Interviewer: The target is an antitoxin VbhA domain-containing protein from Actinomycetes, possibly just one domain of it, and the binder is an antibody Fv.

Target sequence: MAETLDLDKRWPELFAQLDQAQHRAVMQALAASWHEGVQHTREDVENLTDYVRGAIDKDEYRRRAHAAARRGTA

Starting binder: VH: QVQLVQSGAEVKKPGASVKVSCKAFGYTFTDYEYHWVRQAPGQGLEWVGWIIAPRGFRNYAQKFQGRVTMTRDTSISTAYMELSRLRSDDTAVYYCAREGNAKDKEAIWGQGTMVTVSS VL: DIQMTQSPSSVSASVGDRVTIACRASESVGNDLNWYQQRPGKAPQLLIYAASTLESGVPSRFSGSGSGTDFTLTINSLQPEDFATYYCQQDYNLSYTFGGGTKLEIK

Co-folded model of the target and the binder:
Amino acid sequence: MAETLDLDKRWPELFAQLDQAQHRAVMQALAASWHEGVQHTREDVENLTDYVRGAIDKDEYRRRAHAAARRGTA
Amino acid sequence: QVQLVQSGAEVKKPGASVKVSCKAFGYTFTDYEYHWVRQAPGQGLEWVGWIIAPRGFRNYAQKFQGRVTMTRDTSISTAYMELSRLRSDDTAVYYCAREGNAKDKEAIWGQGTMVTVSS
Amino acid sequence: DIQMTQSPSSVSASVGDRVTIACRASESVGNDLNWYQQRPGKAPQLLIYAASTLESGVPSRFSGSGSGTDFTLTINSLQPEDFATYYCQQDYNLSYTFGGGTKLEIK
Repeated sequence: MAETLDLDKRWPELFAQLDQAQHRAVMQALAASWHEGVQHTREDVENLTDYVRGAIDKDEYRRRAHAAARRGTA
Repeated sequence: QVQLVQSGAEVKKPGASVKVSCKAFGYTFTDYEYHWVRQAPGQGLEWVGWIIAPRGFRNYAQKFQGRVTMTRDTSISTAYMELSRLRSDDTAVYYCAREGNAKDKEAIWGQGTMVTVSS
Repeated sequence: DIQMTQSPSSVSASVGDRVTIACRASESVGNDLNWYQQRPGKAPQLLIYAASTLESGVPSRFSGSGSGTDFTLTINSLQPEDFATYYCQQDYNLSYTFGGGTKLEIK
């Protein structure tokens, strides 16, 4: 049985400000990356939810995502 | 030398899937967002979706939800688009494109990949 | 998805003519409107971004104007290389969309 992605249950507070369409968009993005072997941190999910809800713009999201990837490099 | 190079033409039967690749050269792949745009013969441009690199958000046009998956492999600077349950009206040239940003406004397009779905 | 409507769908013009192409969004996109040129058999090329800013290397005979829902591409003094198809495209929200295109033909 395949595992299911449950990041919205792990960090429900990060999804609380999203509407239904935004919630689906975030989970779709996370699921697609998860199938490619990405293990998201809380910071990854927070940056993405902040971007999707409009709290940060695209350039700021990109900056944060790049910085997080450097810290998470293995 | 900045460019996007796409995989070669594909011929598929209805019901199959296709995965098109788009490899970046001459710049830092992870600094940009990647879009997929298709064009059926004699028709206009149609946005399929985008993926933000790295660890990025994906969003697809409504008509492709459930049939398209956009991924990437940062180790080889390559973006991918997979379209499943192909139909004859999916016959098109599929382009990948790098979106310009605040540091570099230049948009870069791949050469296109012809996908033919013969019924 | 925001719908983009271009008019006209085609136009015939002569070298030296001035041509305008209209693009209308179904809801406001602010200034987040781009124009692309596509020559037959080629990938699209960005001409104008942010409604009115010319991409590097684009001749000054091209100009863009408008904001919100109504936008115009103008080509002054058409050259032989300008006969192509032109698309508007909004990048305002998370689901980008193209207009239906305007084919510019020589007459």

Where does the antibody sit?

Designer: On a mostly helical site. It offers hydrophobic residues such as L48, Y51, V52 and Y61, basic K58 and R62 near H66, and acidic E36, D44 and D59, with a loop from V38 to T41. Every structure and binding outcome here comes from a predictive model, not from measurement.

Target residues have no prefix, while H: and L: mark the antibody's heavy and light chains, each numbered sequentially. Every trial is made from, and compared with, the parent sequence, meaning the best design so far.

Interviewer: What happens with H:R58Y and H:N101E together?

Designer: Predicted affinity is about the same. In CDR-H2, H:R58 only grazes the target, whereas tyrosine lies against A32, S33 and E36 and makes a backbone hydrogen bond to S33. In CDR-H3, H:N101 rests on R62, but glutamate hardly reaches it despite the complementary charge. Neither change is kept.

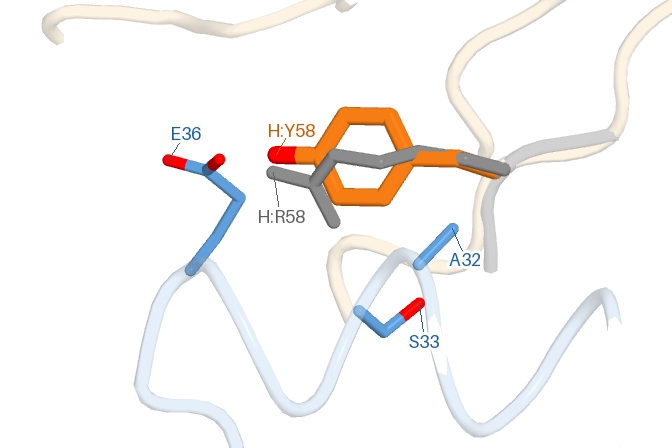
H:R58Y beside A32, S33 and E36, with the old binder laid onto the new pose, the old side chain gray, the new one orange and target residues blue. Throughout, dashed lines are the polar contacts of just the one model drawn; the text follows the consensus of the predictions, so the two can differ.

Interviewer: How about H:I52W with H:F57Y?

Designer: The predicted effect is negative. In the parent sequence, these CDR-H2 residues make hydrophobic contacts, H:I52 with Y61 and H:F57 with L48. The variant cannot be placed reliably, so its contacts are unknown. Tryptophan's bulk or tyrosine's hydroxyl may fit poorly, but the trial cannot separate them, and both are dropped.

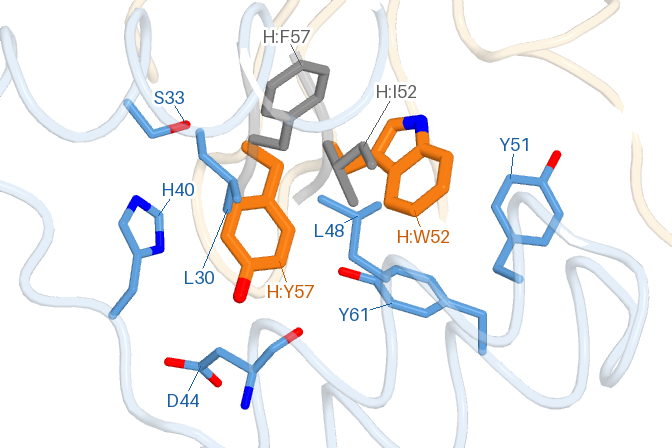
H:I52W and H:F57Y with L30, S33, H40, D44, L48, Y51 and Y61, the old binder overlaid on the new pose.

Interviewer: And H:G56I with H:F57W?

Designer: Predicted affinity holds roughly level. Tryptophan keeps the L48 contact, spreads to L30, H40, D44 and Y61, and hydrogen-bonds to Y61. H:I56, like the glycine before it, only skims the target, and H:R58 gains a salt bridge with E36. The broader contact brings no net advantage, so the parent sequence stays.

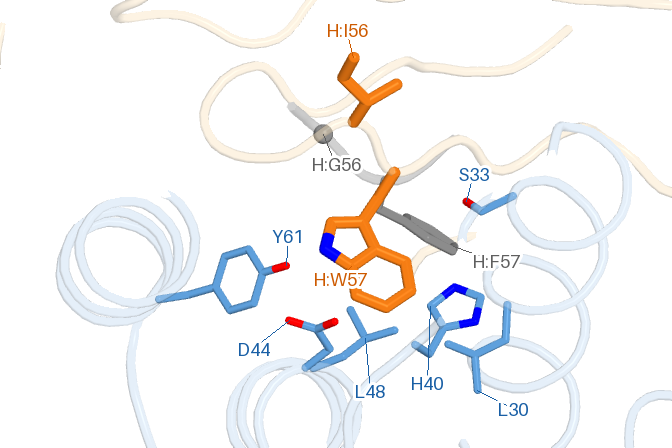
H:G56I and H:F57W with L30, S33, H40, D44, L48 and Y61, the old binder overlaid on the new pose.

Interviewer: What does H:R58Y do alone?

Designer: Its predicted effect is neutral, and it is not kept. Tyrosine again replaces glancing contacts with packing on S33 and E36 and a backbone hydrogen bond to S33. As in the first trial, H:R55 loses its packing against D44, which may offset the gain.

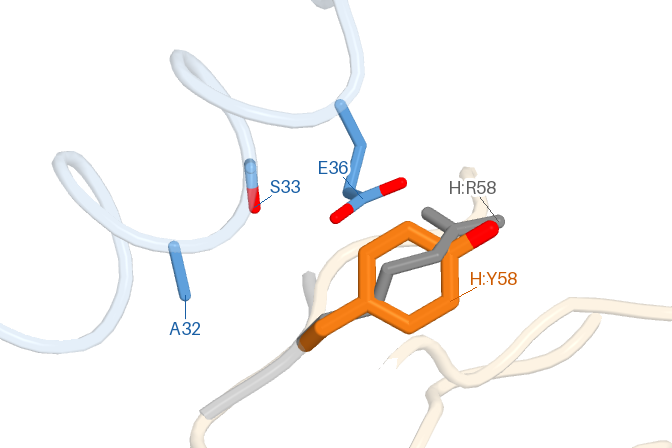
H:R58Y near A32, S33 and E36, the old binder overlaid on the new pose.

Interviewer: What about H:D31Y and H:P54S?

Designer: Predicted affinity increases greatly. In CDR-H1, H:D31 makes a backbone hydrogen bond to R62, while tyrosine lies against R62, R63 and H66, side chains that suit an aromatic ring. Serine loosens the proline's contact with A65, H66 and A69, yet H:Y32 now meets R62, H:R55 meets A65 and H:F57 meets V38. Removing the rigid proline may let CDR-H2 settle differently, although this trial alone cannot divide the credit. Both changes enter the parent sequence.

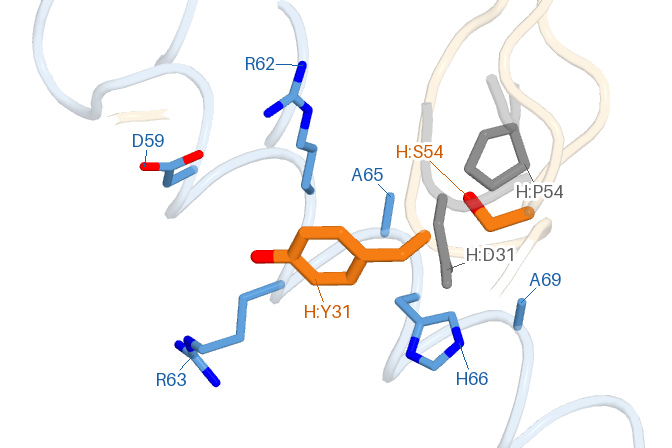
H:D31Y and H:P54S with D59, R62, R63, A65, H66 and A69.

Interviewer: How do H:N101S and L:N93G fare?

Designer: They leave predicted affinity essentially unchanged. H:101 sits at the fringe of D59 and R62 with either side chain. In CDR-L3, glycine gives up asparagine's contacts with Q22 and A25 and merely brushes Y51, while H:E99 loses a salt bridge with R62. Those contacts seem dispensable here, but neither change is carried forward.

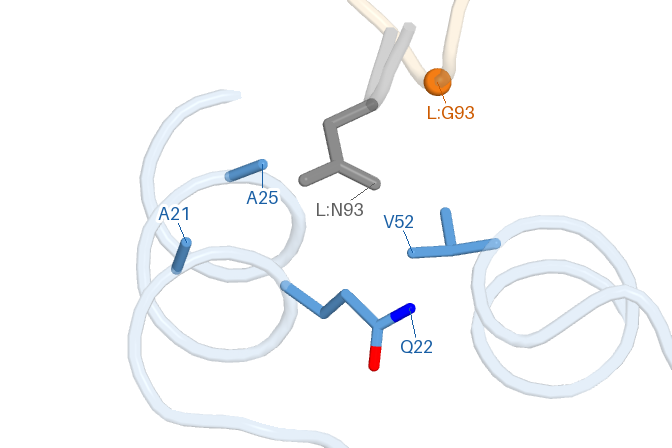
L:N93G with A21, Q22, A25 and V52.

Interviewer: What does H:F57A do?

Designer: It is predicted to destabilize the complex severely. In this parent sequence, the phenyl ring lies against V38, H40 and D44, whereas alanine scarcely reaches S33 and Y61. A methyl group probably leaves the space unfilled, and new contacts from H:R58 and H:Q65 do not compensate. Phenylalanine stays.

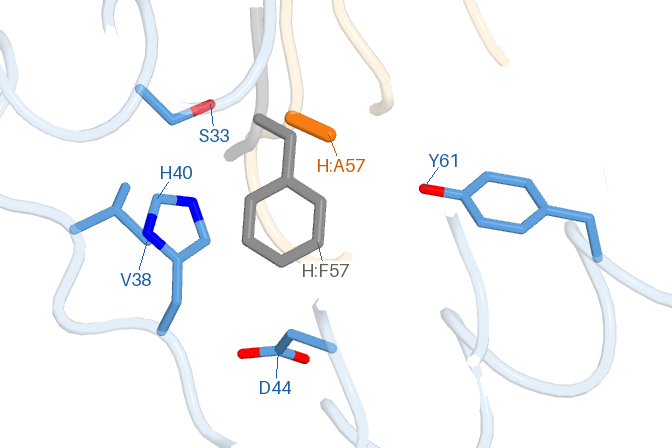
H:F57A with S33, V38, H40, D44 and Y61.

Interviewer: And H:G56M?

Designer: Predicted affinity is much lower, so glycine stays. Both residues only graze V38, but the variant loses the packing of H:Y31 on R62 and H:F57 on V38. Methionine may disturb the loop's shape. Glycine is not necessarily essential, since isoleucine is tolerated alongside H:F57W in the starting design.

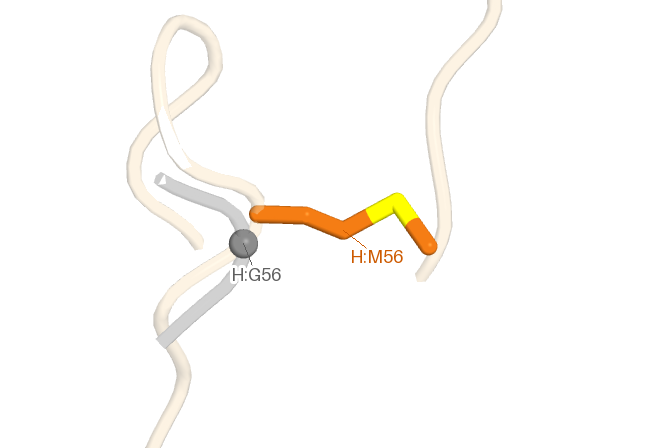
H:G56M, with no target residue close enough to draw.

Interviewer: What comes of H:F57M?

Designer: This variant is expected to be a stronger binder, and it becomes the parent sequence. Methionine trades the ring's contacts with V38, H40 and D44 for packing against L48, and H:R58 settles against S33. A flexible hydrophobic chain may adapt to this space better than a rigid ring, while supplying the bulk that alanine lacks.

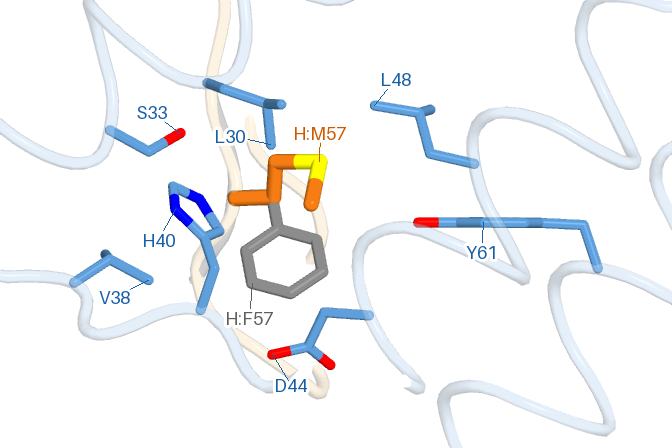
H:F57M with L30, S33, V38, H40, D44, L48 and Y61.

Interviewer: How about H:E33V?

Designer: The predicted effect is positive. This CDR-H1 glutamate forms a salt bridge with R62, and valine packs against that arginine instead. H:W50 and H:I52 also close in on R62, while H:Y31 leaves it and gains a backbone hydrogen bond to H66. Arginine has a long nonpolar stem, so hydrophobic neighbors may serve it better than a charge at this position. The change is kept.

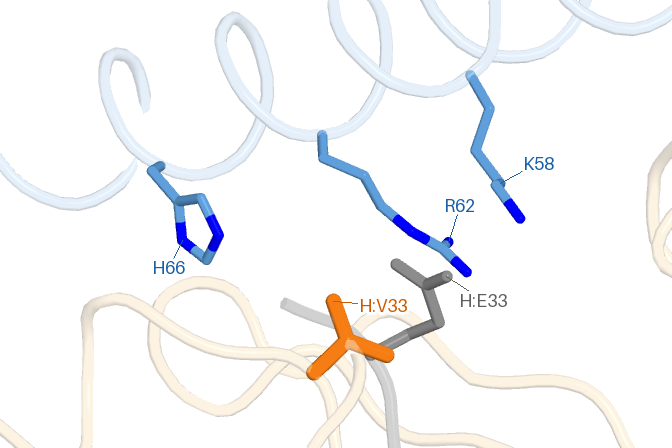
H:E33V with K58, R62 and H66.

Interviewer: What happens with H:Y31D and H:I52L?

Designer: Predicted affinity decreases. Aspartate loses the backbone hydrogen bond to H66, and leucine keeps Y61 and A65 but lets go of R62. H:W50 also leaves R62, and H:R55 loses its hydrogen bond to the Q39 backbone. Looser packing around R62 is a plausible cause, though neither change can be blamed alone. Both are discarded.

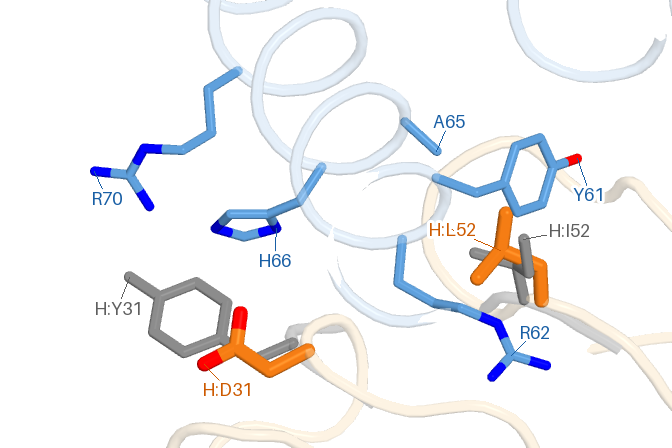
H:Y31D and H:I52L with Y61, R62, A65, H66 and R70.

Interviewer: And H:T30S with L:Y96H?

Designer: There is little difference in predicted affinity, and the parent sequence stands. Serine loses threonine's backbone hydrogen bond to H66, and histidine loses tyrosine's hydrogen bonds to K58 and R62. H:E99 gains contact with K58 as L:L94 parts from L48. The contacts do not explain why these losses cost so little.

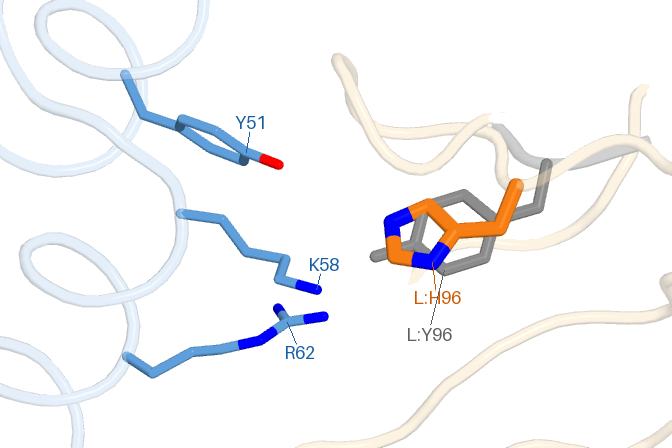
L:Y96H with Y51, K58 and R62.

Interviewer: What does H:Y32G do?

Designer: The variant is expected to be a far weaker binder and is set aside. Tyrosine only brushes H66, and glycine makes no stable contact. Nearby, however, H:W50 and H:I52 lose R62, and H:Y31 swaps its hydrogen bond to H66 for packing. The ring probably supports the shape of CDR-H1, which flexible glycine would loosen.

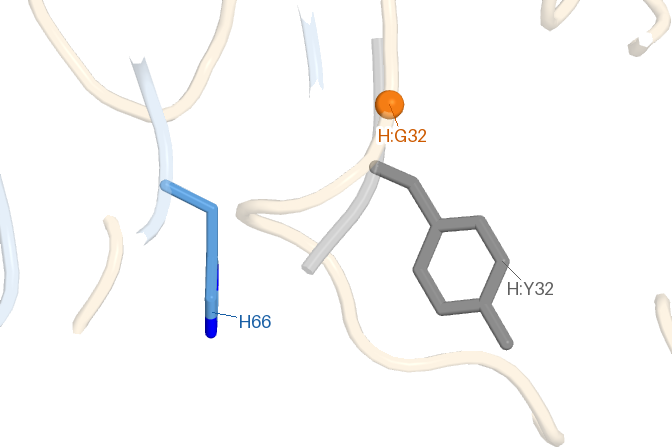
H:Y32G with H66.

Interviewer: How does H:T30D fare?

Designer: The predicted effect is neutral, so threonine remains. Its backbone hydrogen bond to H66 gives way to a faint contact, as with serine, suggesting that this bond contributes little.

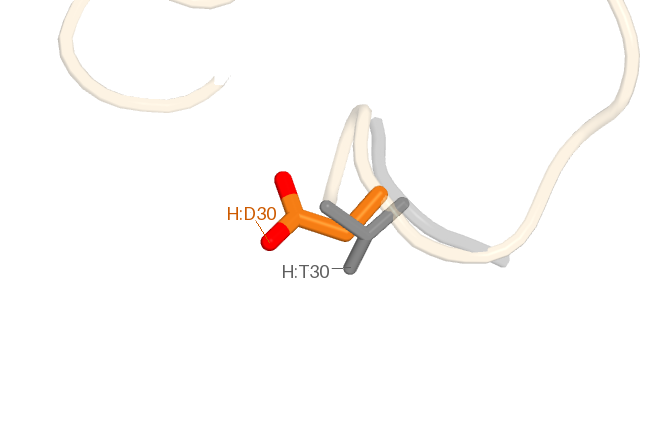
H:T30D, with no target residue near enough to show.

Interviewer: What about H:S54P?

Designer: Predicted affinity decreases sharply, and serine is retained. In this parent sequence, serine rests against H66 and hydrogen-bonds to it, while proline has no hydroxyl and only skims A65 and A69. H:W50 loses R62, H:I52 loses A65 and H:R55 loses its bond to the Q39 backbone. This isolated reversal suggests that serine contributes to the earlier gain with H:D31Y, perhaps through backbone freedom.

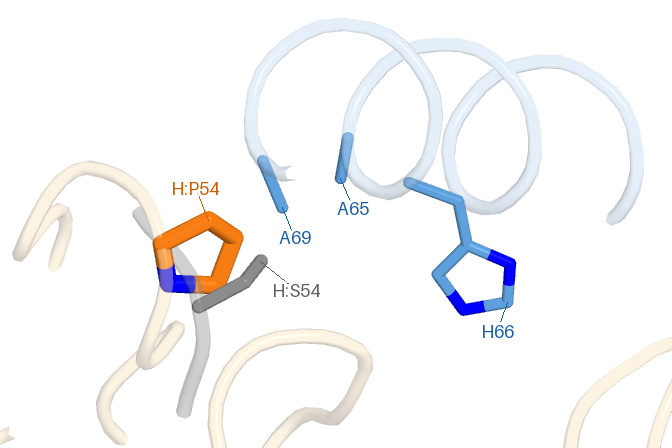
H:S54P with A65, H66 and A69.

Interviewer: Which design is best overall?

Designer: The one carrying H:D31Y, H:E33V, H:P54S and H:F57M. Its predicted affinity is far higher than that of the starting design, and its interface is modelled with confidence.

Final binder: VH: QVQLVQSGAEVKKPGASVKVSCKAFGYTFTYYVYHWVRQAPGQGLEWVGWIIASRGMRNYAQKFQGRVTMTRDTSISTAYMELSRLRSDDTAVYYCAREGNAKDKEAIWGQGTMVTVSS VL: DIQMTQSPSSVSASVGDRVTIACRASESVGNDLNWYQQRPGKAPQLLIYAASTLESGVPSRFSGSGSGTDFTLTINSLQPEDFATYYCQQDYNLSYTFGGGTKLEIK

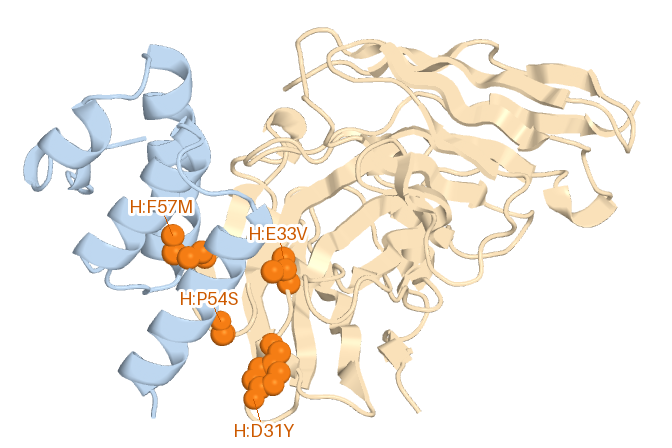
The whole final complex, with the target pale blue, the binder pale orange and side chains that differ from the start as orange spheres.

Interviewer: So what does this target want from a binder?

Designer: The predictions favor hydrophobic packing around R62 from H:V33, H:W50 and H:I52, a small hydrogen-bonding residue at H:54 beside H66, and a sizeable, flexible hydrophobic side chain at H:57, which ends up against H40. They also favor tyrosine at H:32 and possibly H:31, though the latter is never changed alone.

Around that core, the model pairs H:R55 with D44, H:E99 with R62, H:K105 with D59 and L:D91 with K58, while L:L94 covers A25, L48, Y51 and V52. The changes tried at H:30, H:58, H:101, L:93 and L:96 make little difference, although several come only in pairs.

The predictions disfavor glycine at H:32, proline at H:54, methionine at H:56 and alanine at H:57. Both paired trials that replace H:I52 also lower predicted affinity, so isoleucine is the safer choice there.